Researcher: Which two sequences do we start from?

Modeller: The target is a DNA-binding protein from Alphaproteobacteria, and the sequence may be one domain of it. The binder is a nanobody.

Target: MTRSEKAKQVRARLRAAGVQIKEVALELGVESSLVYGVLSGRLKGARGDSRRVAVRLGLVEERPLAERMSEALGRA

Starting nanobody: QVQLQESGGGLVQAGGSLRLSCAASGSLSLILLMGWYRQAPGKQRELVAAIRIGGKTKYANSVKGRFTISRDNAANTVYLQMNSLKPEDTAVYYCNVQPLLISSSDGNYWGQGTQVTVSS

Co-folded model of the target and the binder:
């Protein structure tokens, strides 16, 4: 499943549960704009709070450190 | 996948208190709803208390004023503080968790239950 497809499922699930983005943002300790940006794909969630949000929303996986380091070096 | 670990049940005299805990692990997604249900012998499982991601709570009328649900967002853990316990509170208490992401399940995860017994 692509990240875009996962984001659509997240938005649909939140809507069905009646959960507002501000409630998600409050839970995660971030601004609502950050959550919107991560869900829209405008923020890829590579680092910092945007990554933490992307992982918590299930849009990206939290991989082992060694695996993340290997992948980052291969990309760079 | 979500794994649930329940604790805090046991035997207590009427008027006493217990605190139930349910920790959700293995999940990196948010949990939209956490709650407690109970089932006494010969009865249907009933909602006791629930708390949603925004913090709003709901209680069965029979426990209002005596039970308090709370959660630790960082630990994905829900608690049920049970005060002024009565023999009619005797039941198996089940944790229920509804996560943001649903793979192949019906969107509900249930603990195996913890026995609460209130002696008169």
């Amino acid at each position: 499943m692509t990240r875009s497809e996962k984001a659509k499922q997240v938005r649909a699930r939140l809507r069905a549960a009646g959960v507002q983005i501000k409630e998600v943002a409050l839970e995660l300790g971030v601004e609502s704009s950050l959550v919107y940006g991560v869900l829209s794909g405008r923020l890829k969630g590579a680092r910092g709070d945007s990554r933490r949000v992307a992982v918590r929303l299930g849009l990206v996986e939290e991989r082992p450190l060694a695996e993340r380091m290997s992948e980052a070096l291969g990309r760079a | 996948q979500v794994q649930l670990q329940e604790s805090g049940g046991g035997l207590v005299q009427a008027g006493g208190s217990l605190r139930l805990s349910c920790a959700a692990s293995g999940s990196l997604s948010l949990i939209l709803l956490m709650g407690w249900y109970r089932q006494a012998p010969g009865k249907q499982r009933e909602l006791v208390a629930a708390i949603r991601i925004g913090g709003k709570t709901k209680y069965a009328n029979s426990v209002k004023g005596r039970f308090t649900i709370s959660r630790d967002n960082a630990a994905n853990t829900v608690y049920l503080q049970m005060n002024s316990l009565k023999p009619e509170d005797t039941a198996v208490y089940y944790c229920n968790v509804q996560p943001l992401l649903i793979s192949s399940s019906d969107g509900n995860y249930w603990g195996q239950g913890t026995q609460v017994t209130v002696s008169s």

Both chains are numbered sequentially from their first residue, so the nanobody numbers don't follow an antibody scheme. Every structure and every effect we discuss is computed from modelled interfaces; none is measured in the laboratory.

Researcher: What does the site on the target look like?

Modeller: It is mostly helical, with some loop. Nonpolar residues V10, L14, A17, V24, L28, V55 and L57 lie among basic K6, R13 and R56 and acidic E23, E27 and E62. In the starting model, the nanobody's CDR1 leucines and CDR3 residues 99 to 102 cover much of the nonpolar surface and R13, while R52 in CDR2 and R71 in the framework pair with E23 and E27.

Researcher: Take G107, late in CDR3. What does G107Q do?

Modeller: Predicted binding is essentially unchanged, so the parent sequence stays. G107 only grazes the target's R13, whereas Q107 hydrogen-bonds to R13 through its backbone. The new side chain itself makes no listed contact, which may be why so little changes.

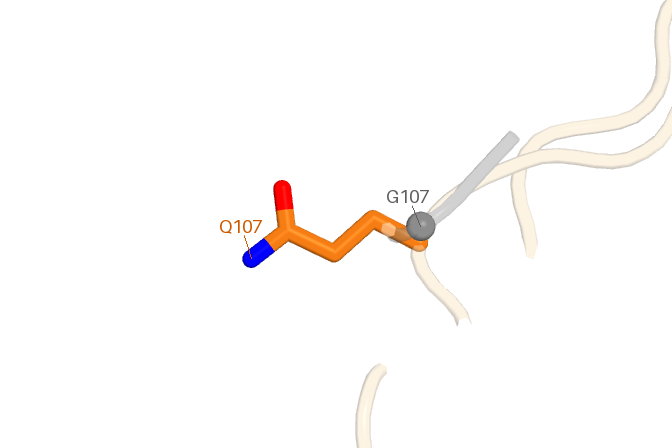
G107Q, with the old side chain in gray and the new one in orange; no target residue, which would be blue, is close enough to be drawn. Only one of the repeated predictions is pictured each time, with dashes for its possible hydrogen bonds; the text counts only contacts that most of the models share.

Researcher: Next is L32 in CDR1. What about L32W?

Modeller: This variant is predicted to bind more weakly, and L32 is kept. L32 rests against the target's R13; W32 rests against A17 instead. Elsewhere, the nanobody's L100 loses R13 and L57, although L30, R52 and L101 each pick up a contact. The larger aromatic side chain probably fits less well here.

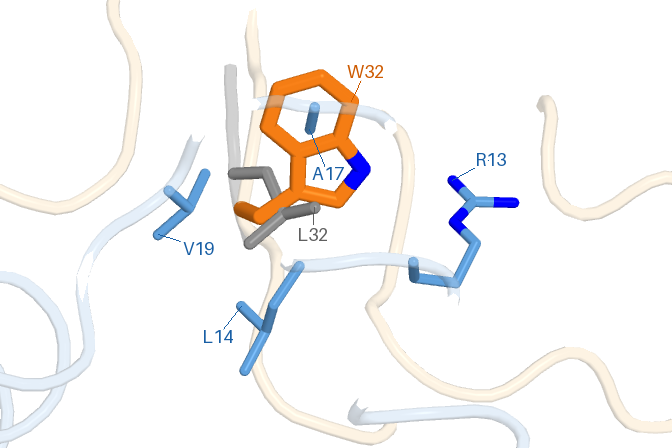
L32W, shown with target residues R13, L14, A17 and V19.

Researcher: In CDR2, R52K swaps one basic side chain for another. How does it fare?

Modeller: Predicted binding is stronger, so K52 joins the parent sequence. Both side chains hydrogen-bond to the backbone of the target's G18 and form a salt bridge with E23, but K52 also packs against V19. A plausible reason is that lysine keeps the positive charge while its nonpolar chain suits V19.

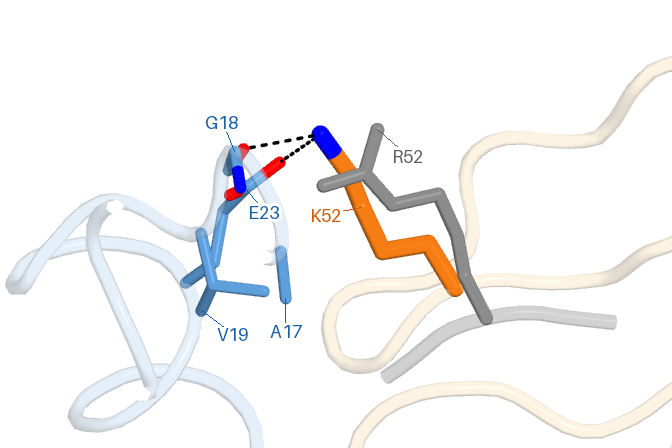
R52K, shown with target residues A17, G18, V19 and E23.

Researcher: Two residues along, G54N puts a polar side chain where there was none. The result?

Modeller: No real change is predicted, and G54 stays. N54 gains a hydrogen bond and packing with the target's E23, which G54 hardly meets. Yet K52 loses both its salt bridge to E23 and its hydrogen bond to G18, so the gain and the loss may roughly cancel.

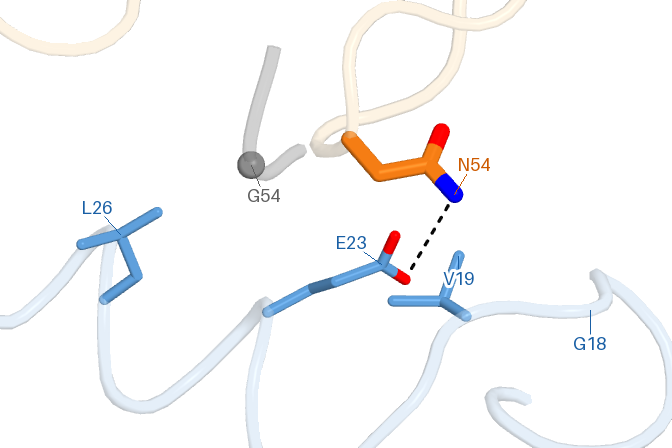
G54N, shown with target residues G18, V19, E23 and L26.

Researcher: Back at position 107, what does a large aromatic do, as in G107W?

Modeller: It leaves predicted binding about level, so G107 remains. W107 makes a backbone hydrogen bond to the target's R13 and also packs against it. The contacts don't explain why this extra packing brings no benefit.

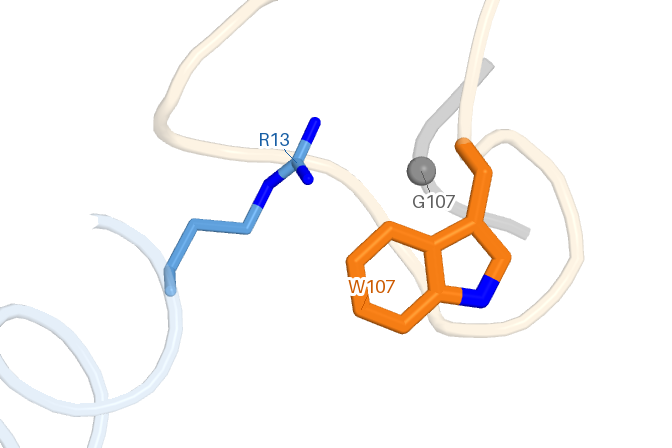
G107W, shown with target residue R13.

Researcher: Q98 is in CDR3. What is the effect of Q98E, which adds a negative charge?

Modeller: The replacement is predicted to diminish binding, and Q98 is retained. Q98 scarcely meets the target's R13, while E98 forms a salt bridge with it. L32 loses its contact with L14, but other nanobody residues gain contacts, so the list gives no clear reason for the drop. Opposite charges alone are evidently not enough in this model.

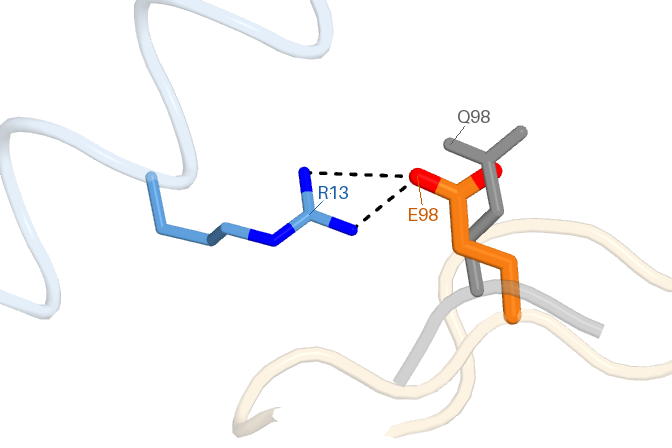
Q98E, shown with target residue R13.

Researcher: And L101M, also in CDR3?

Modeller: Predicted binding holds steady; L101 stays. In the parent sequence L101 has no steady contact with the target, and M101 only brushes L57. Exchanging one nonpolar side chain for another of similar size probably matters little at so lightly used a position.

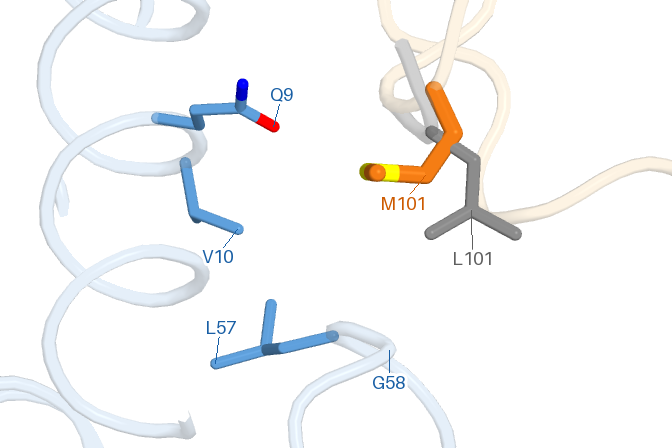
L101M, shown with target residues Q9, V10, L57 and G58.

Researcher: In CDR1, L30V trims a nonpolar side chain. What follows?

Modeller: Weaker binding is predicted, so L30 is kept. L30 packs against the target's L28 and R56. V30 keeps R56, adding a backbone-to-backbone hydrogen bond with it, but loses L28. The nanobody's own L28 gains contacts with V55, R56 and E62, without rescuing the variant. The shorter side chain may simply cover less nonpolar surface.

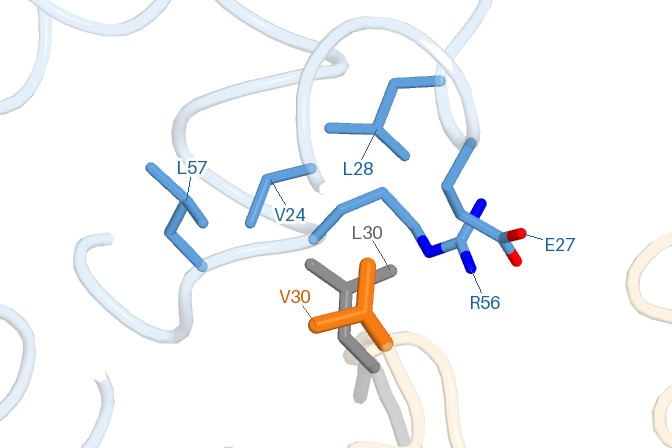
L30V, shown with target residues V24, E27, L28, R56 and L57.

Researcher: Its neighbour S29 is polar. What does S29E do?

Modeller: It makes no appreciable difference to predicted binding, and S29 remains. S29 just touches the target's R56; E29 has no steady contact at all, so this side chain seems to count for little. L30 also loses the target's L28 here, a caution against blaming that one contact for the L30V result.

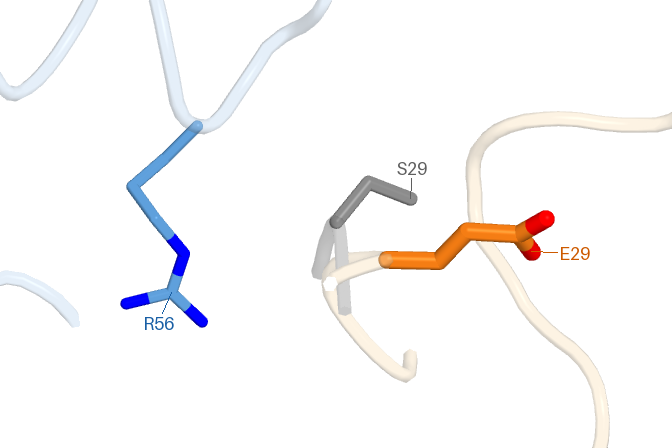
S29E, shown with target residue R56.

Researcher: Returning to position 98, how does Q98Y compare?

Modeller: This one is predicted to bind more tightly, and Y98 enters the parent sequence beside K52. Where Q98 scarcely meets the target, Y98 hydrogen-bonds to R13 and packs against both R13 and A17. The larger aromatic surface likely suits this spot. L32 also gains contact with V19.

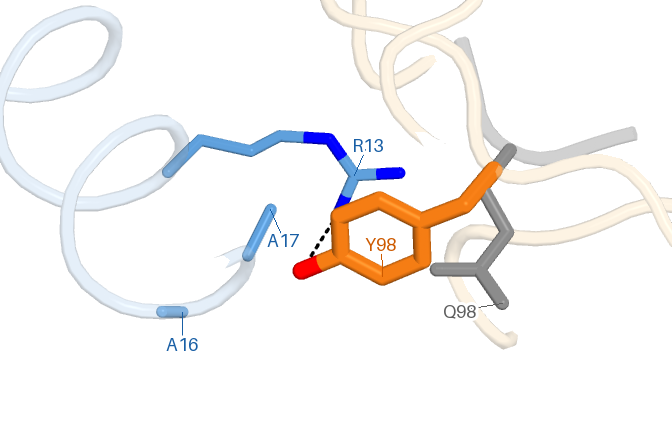
Q98Y, shown with target residues R13, A16 and A17.

Researcher: Position 32 again, this time with L32P?

Modeller: Predicted binding is weaker, and L32 stays. In the current parent sequence, L32 packs against the target's R13, L14, A17 and V19; P32 keeps only A17 and V19. In addition, L33 loses A17 and Y98 loses its hydrogen bond to R13. The smaller proline probably leaves nonpolar surface uncovered.

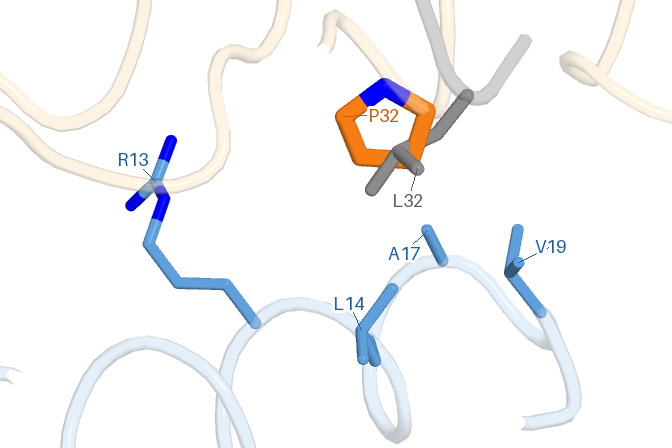
L32P, shown with target residues R13, L14, A17 and V19.

Researcher: I53 sits in CDR2. What happens with I53T?

Modeller: The replacement is predicted to weaken binding, so I53 is kept. I53 packs against the target's V19 and E27, but T53 reaches only V19, and the framework's N73 lets go of E27 too. New contacts appear elsewhere, including a salt bridge from K56 to E23, yet they don't make up the difference. Threonine is smaller and more polar, which may suit this place less.

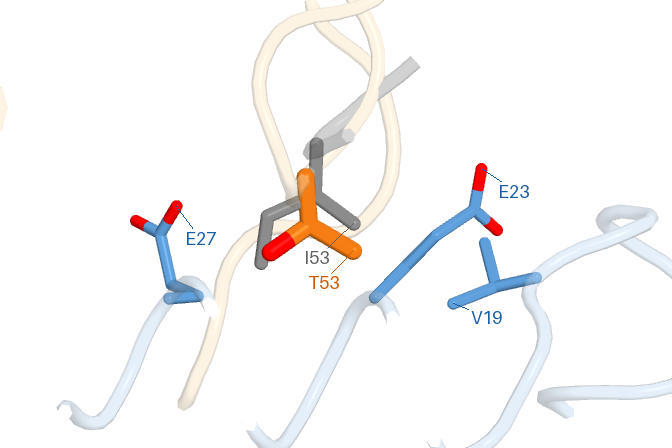
I53T, shown with target residues V19, E23 and E27.

Researcher: L33N makes a similar nonpolar-to-polar change in CDR1. Same question.

Modeller: It is predicted to bind more weakly, and L33 remains. L33 packs against the target's A17, whereas the side chain of N33 hydrogen-bonds to A17's backbone. A likely reading is that a nonpolar side chain suits A17 better than a polar one, even one that finds a hydrogen bond.

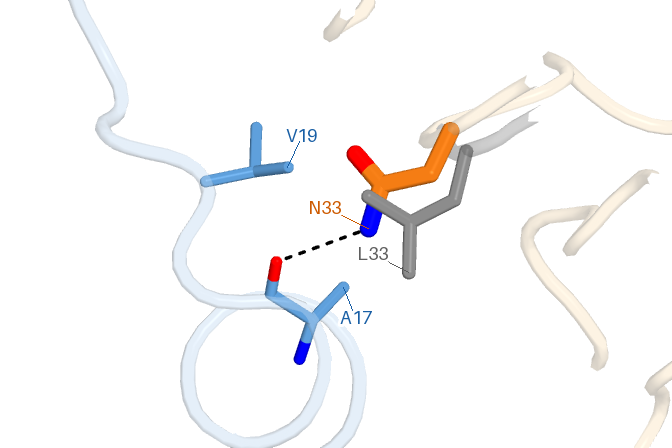
L33N, shown with target residues A17 and V19.

Researcher: What about a small polar side chain at position 107, G107S?

Modeller: Predicted binding is practically the same; G107 stays. In the current parent sequence G107 already makes a backbone hydrogen bond to the target's R13, and S107 makes it as well. With that contact unchanged, a flat result is unsurprising.

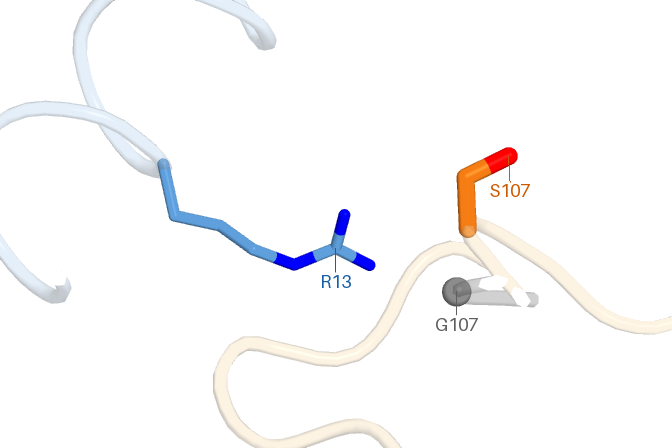
G107S, shown with target residue R13.

Researcher: L100 is in the middle of CDR3. How does L100F behave?

Modeller: Predicted binding is far weaker, and L100 is retained. Oddly, the contacts are the same before and after: V10, L14 and L57 on the target. They can't account for so large a drop. The bulkier ring may fit poorly, but that is only a guess.

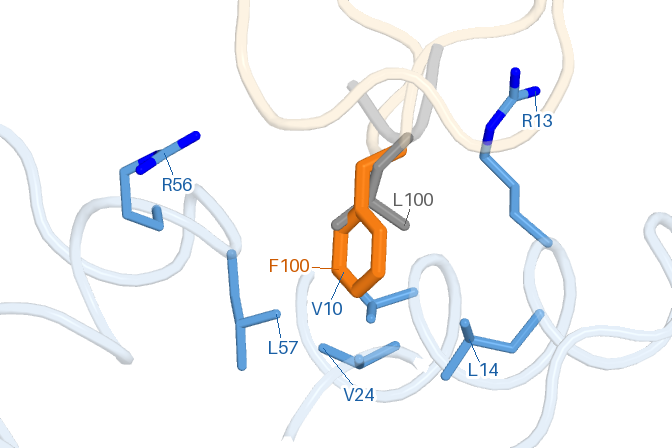
L100F, shown with target residues V10, R13, L14, V24, R56 and L57.

Researcher: And next door, P99T?

Modeller: It is predicted to boost binding, so T99 joins K52 and Y98 in the parent sequence. P99 and T99 both make a backbone hydrogen bond to the target's R13, so the local contacts don't explain the gain. The nanobody's L28 now reaches V55, R56 and E62, but similar gains accompany weaker variants, and Y98 loses its hydrogen bond to R13. The cause stays open.

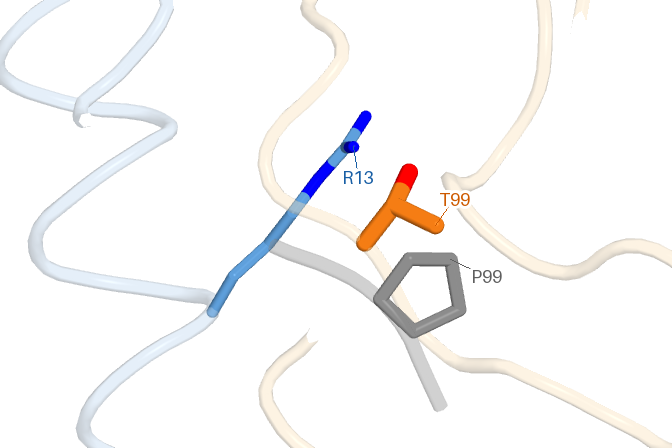
P99T, shown with target residue R13.

Researcher: Does L100W, with a larger aromatic, tell us more about position 100?

Modeller: It too is predicted to bind far more weakly, and L100 stays. W100 keeps L100's packing against the target's V10, R13 and L57, and its side chain adds a hydrogen bond to the backbone of L57. Meanwhile L28 loses V55, L101 loses a backbone hydrogen bond to R13, and I102 loses Q9. As with phenylalanine, excess bulk is a reasonable suspicion.

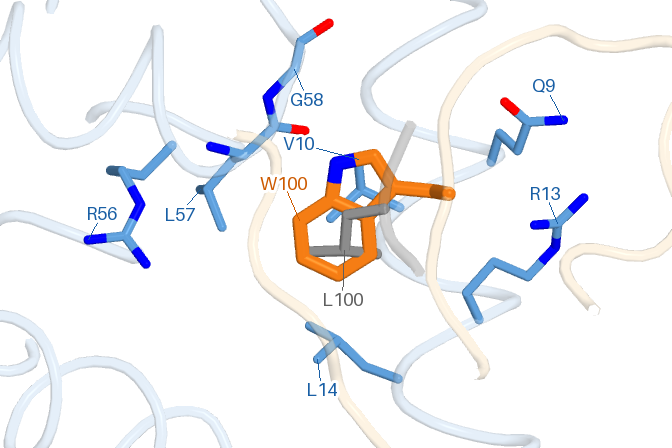
L100W, shown with target residues Q9, V10, R13, L14, R56, L57 and G58.

Researcher: Now that T99 is in place, what does T99V do?

Modeller: Weaker binding is predicted, and T99 is kept. T99 has its backbone hydrogen bond to the target's R13; V99 merely skims that residue, and I102 lets go of both Q9 and R13. Losing the hydrogen bond is a likely part of the cause.

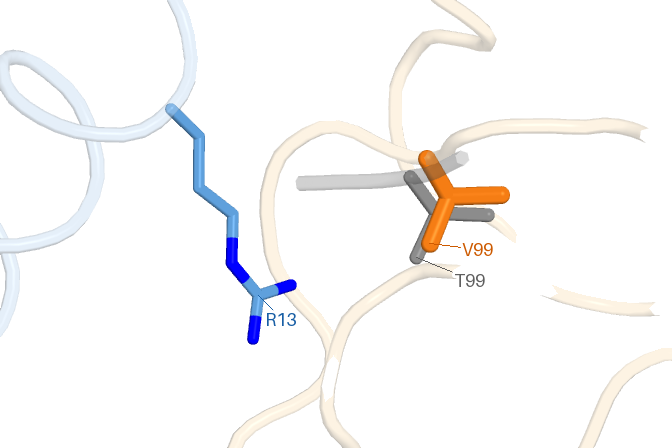
T99V, shown with target residue R13.

Researcher: Last, Y98D places a small acid opposite R13. The outcome?

Modeller: Predicted binding is much weaker, so Y98 stays. Y98 packs against the target's R13 and A17; D98 trades that for a salt bridge with R13. R71 gains a salt bridge with E27, but L28 loses V55 and E62, and L30 loses R56. The small charged side chain probably can't replace the aromatic surface.

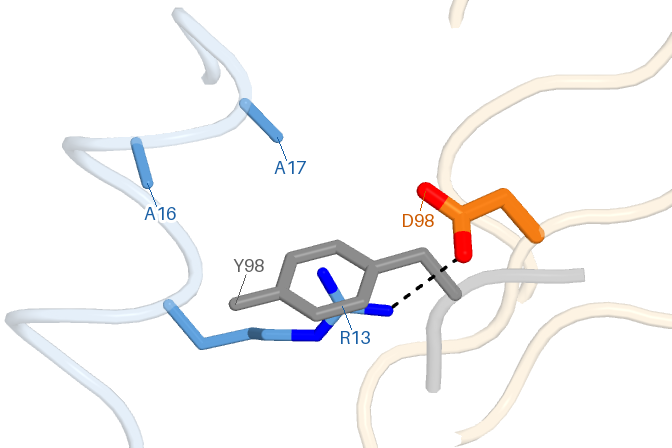
Y98D, shown with target residues R13, A16 and A17.

Researcher: Where does that leave the best design?

Modeller: It is the parent sequence carrying R52K, Q98Y and P99T, and it is predicted to bind far more tightly than the starting nanobody.

Final nanobody: QVQLQESGGGLVQAGGSLRLSCAASGSLSLILLMGWYRQAPGKQRELVAAIKIGGKTKYANSVKGRFTISRDNAANTVYLQMNSLKPEDTAVYYCNVYTLLISSSDGNYWGQGTQVTVSS

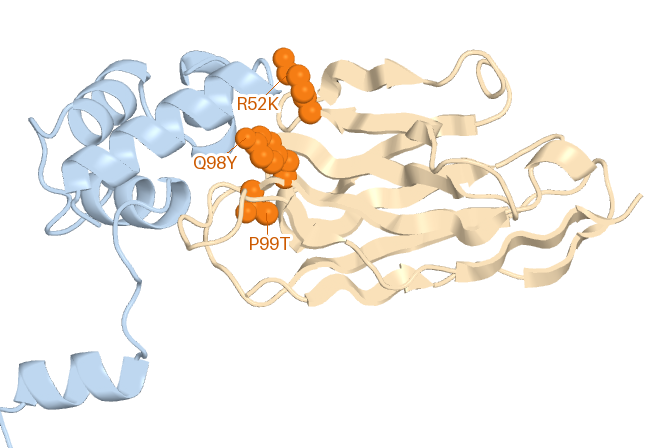
The whole final complex, with the target in pale blue, the nanobody in pale orange, and the side chains that differ from the start as orange spheres.

Researcher: So what does this target want from a binder?

Modeller: The predictions favor nonpolar side chains of the right size across its helical surface. Leucine is preferred at nanobody positions 30, 32, 33 and 100, and isoleucine at 53. Position 100, against V10, R13 and L57, is the strictest: both aromatics tried there cost a great deal. At 32, tryptophan and proline both do worse than leucine.

Beside R13 and A17, position 98 favors tyrosine. Both acids tried there form a salt bridge with R13 and still lose, so a charge pair shouldn't be bought at the expense of packing. At 52, a basic side chain can pair with E23, and lysine is preferred to arginine. At 99, threonine is favored over proline and valine; keeping the backbone hydrogen bond to R13 seems useful, though it doesn't explain threonine's edge over proline.

Positions 29, 54, 101 and 107 tolerate the replacements tried, so they offer little leverage so far. I102 touches K6, Q9, V10, R13 and G58 in the final model, but no variant tests it, so its importance remains an inference.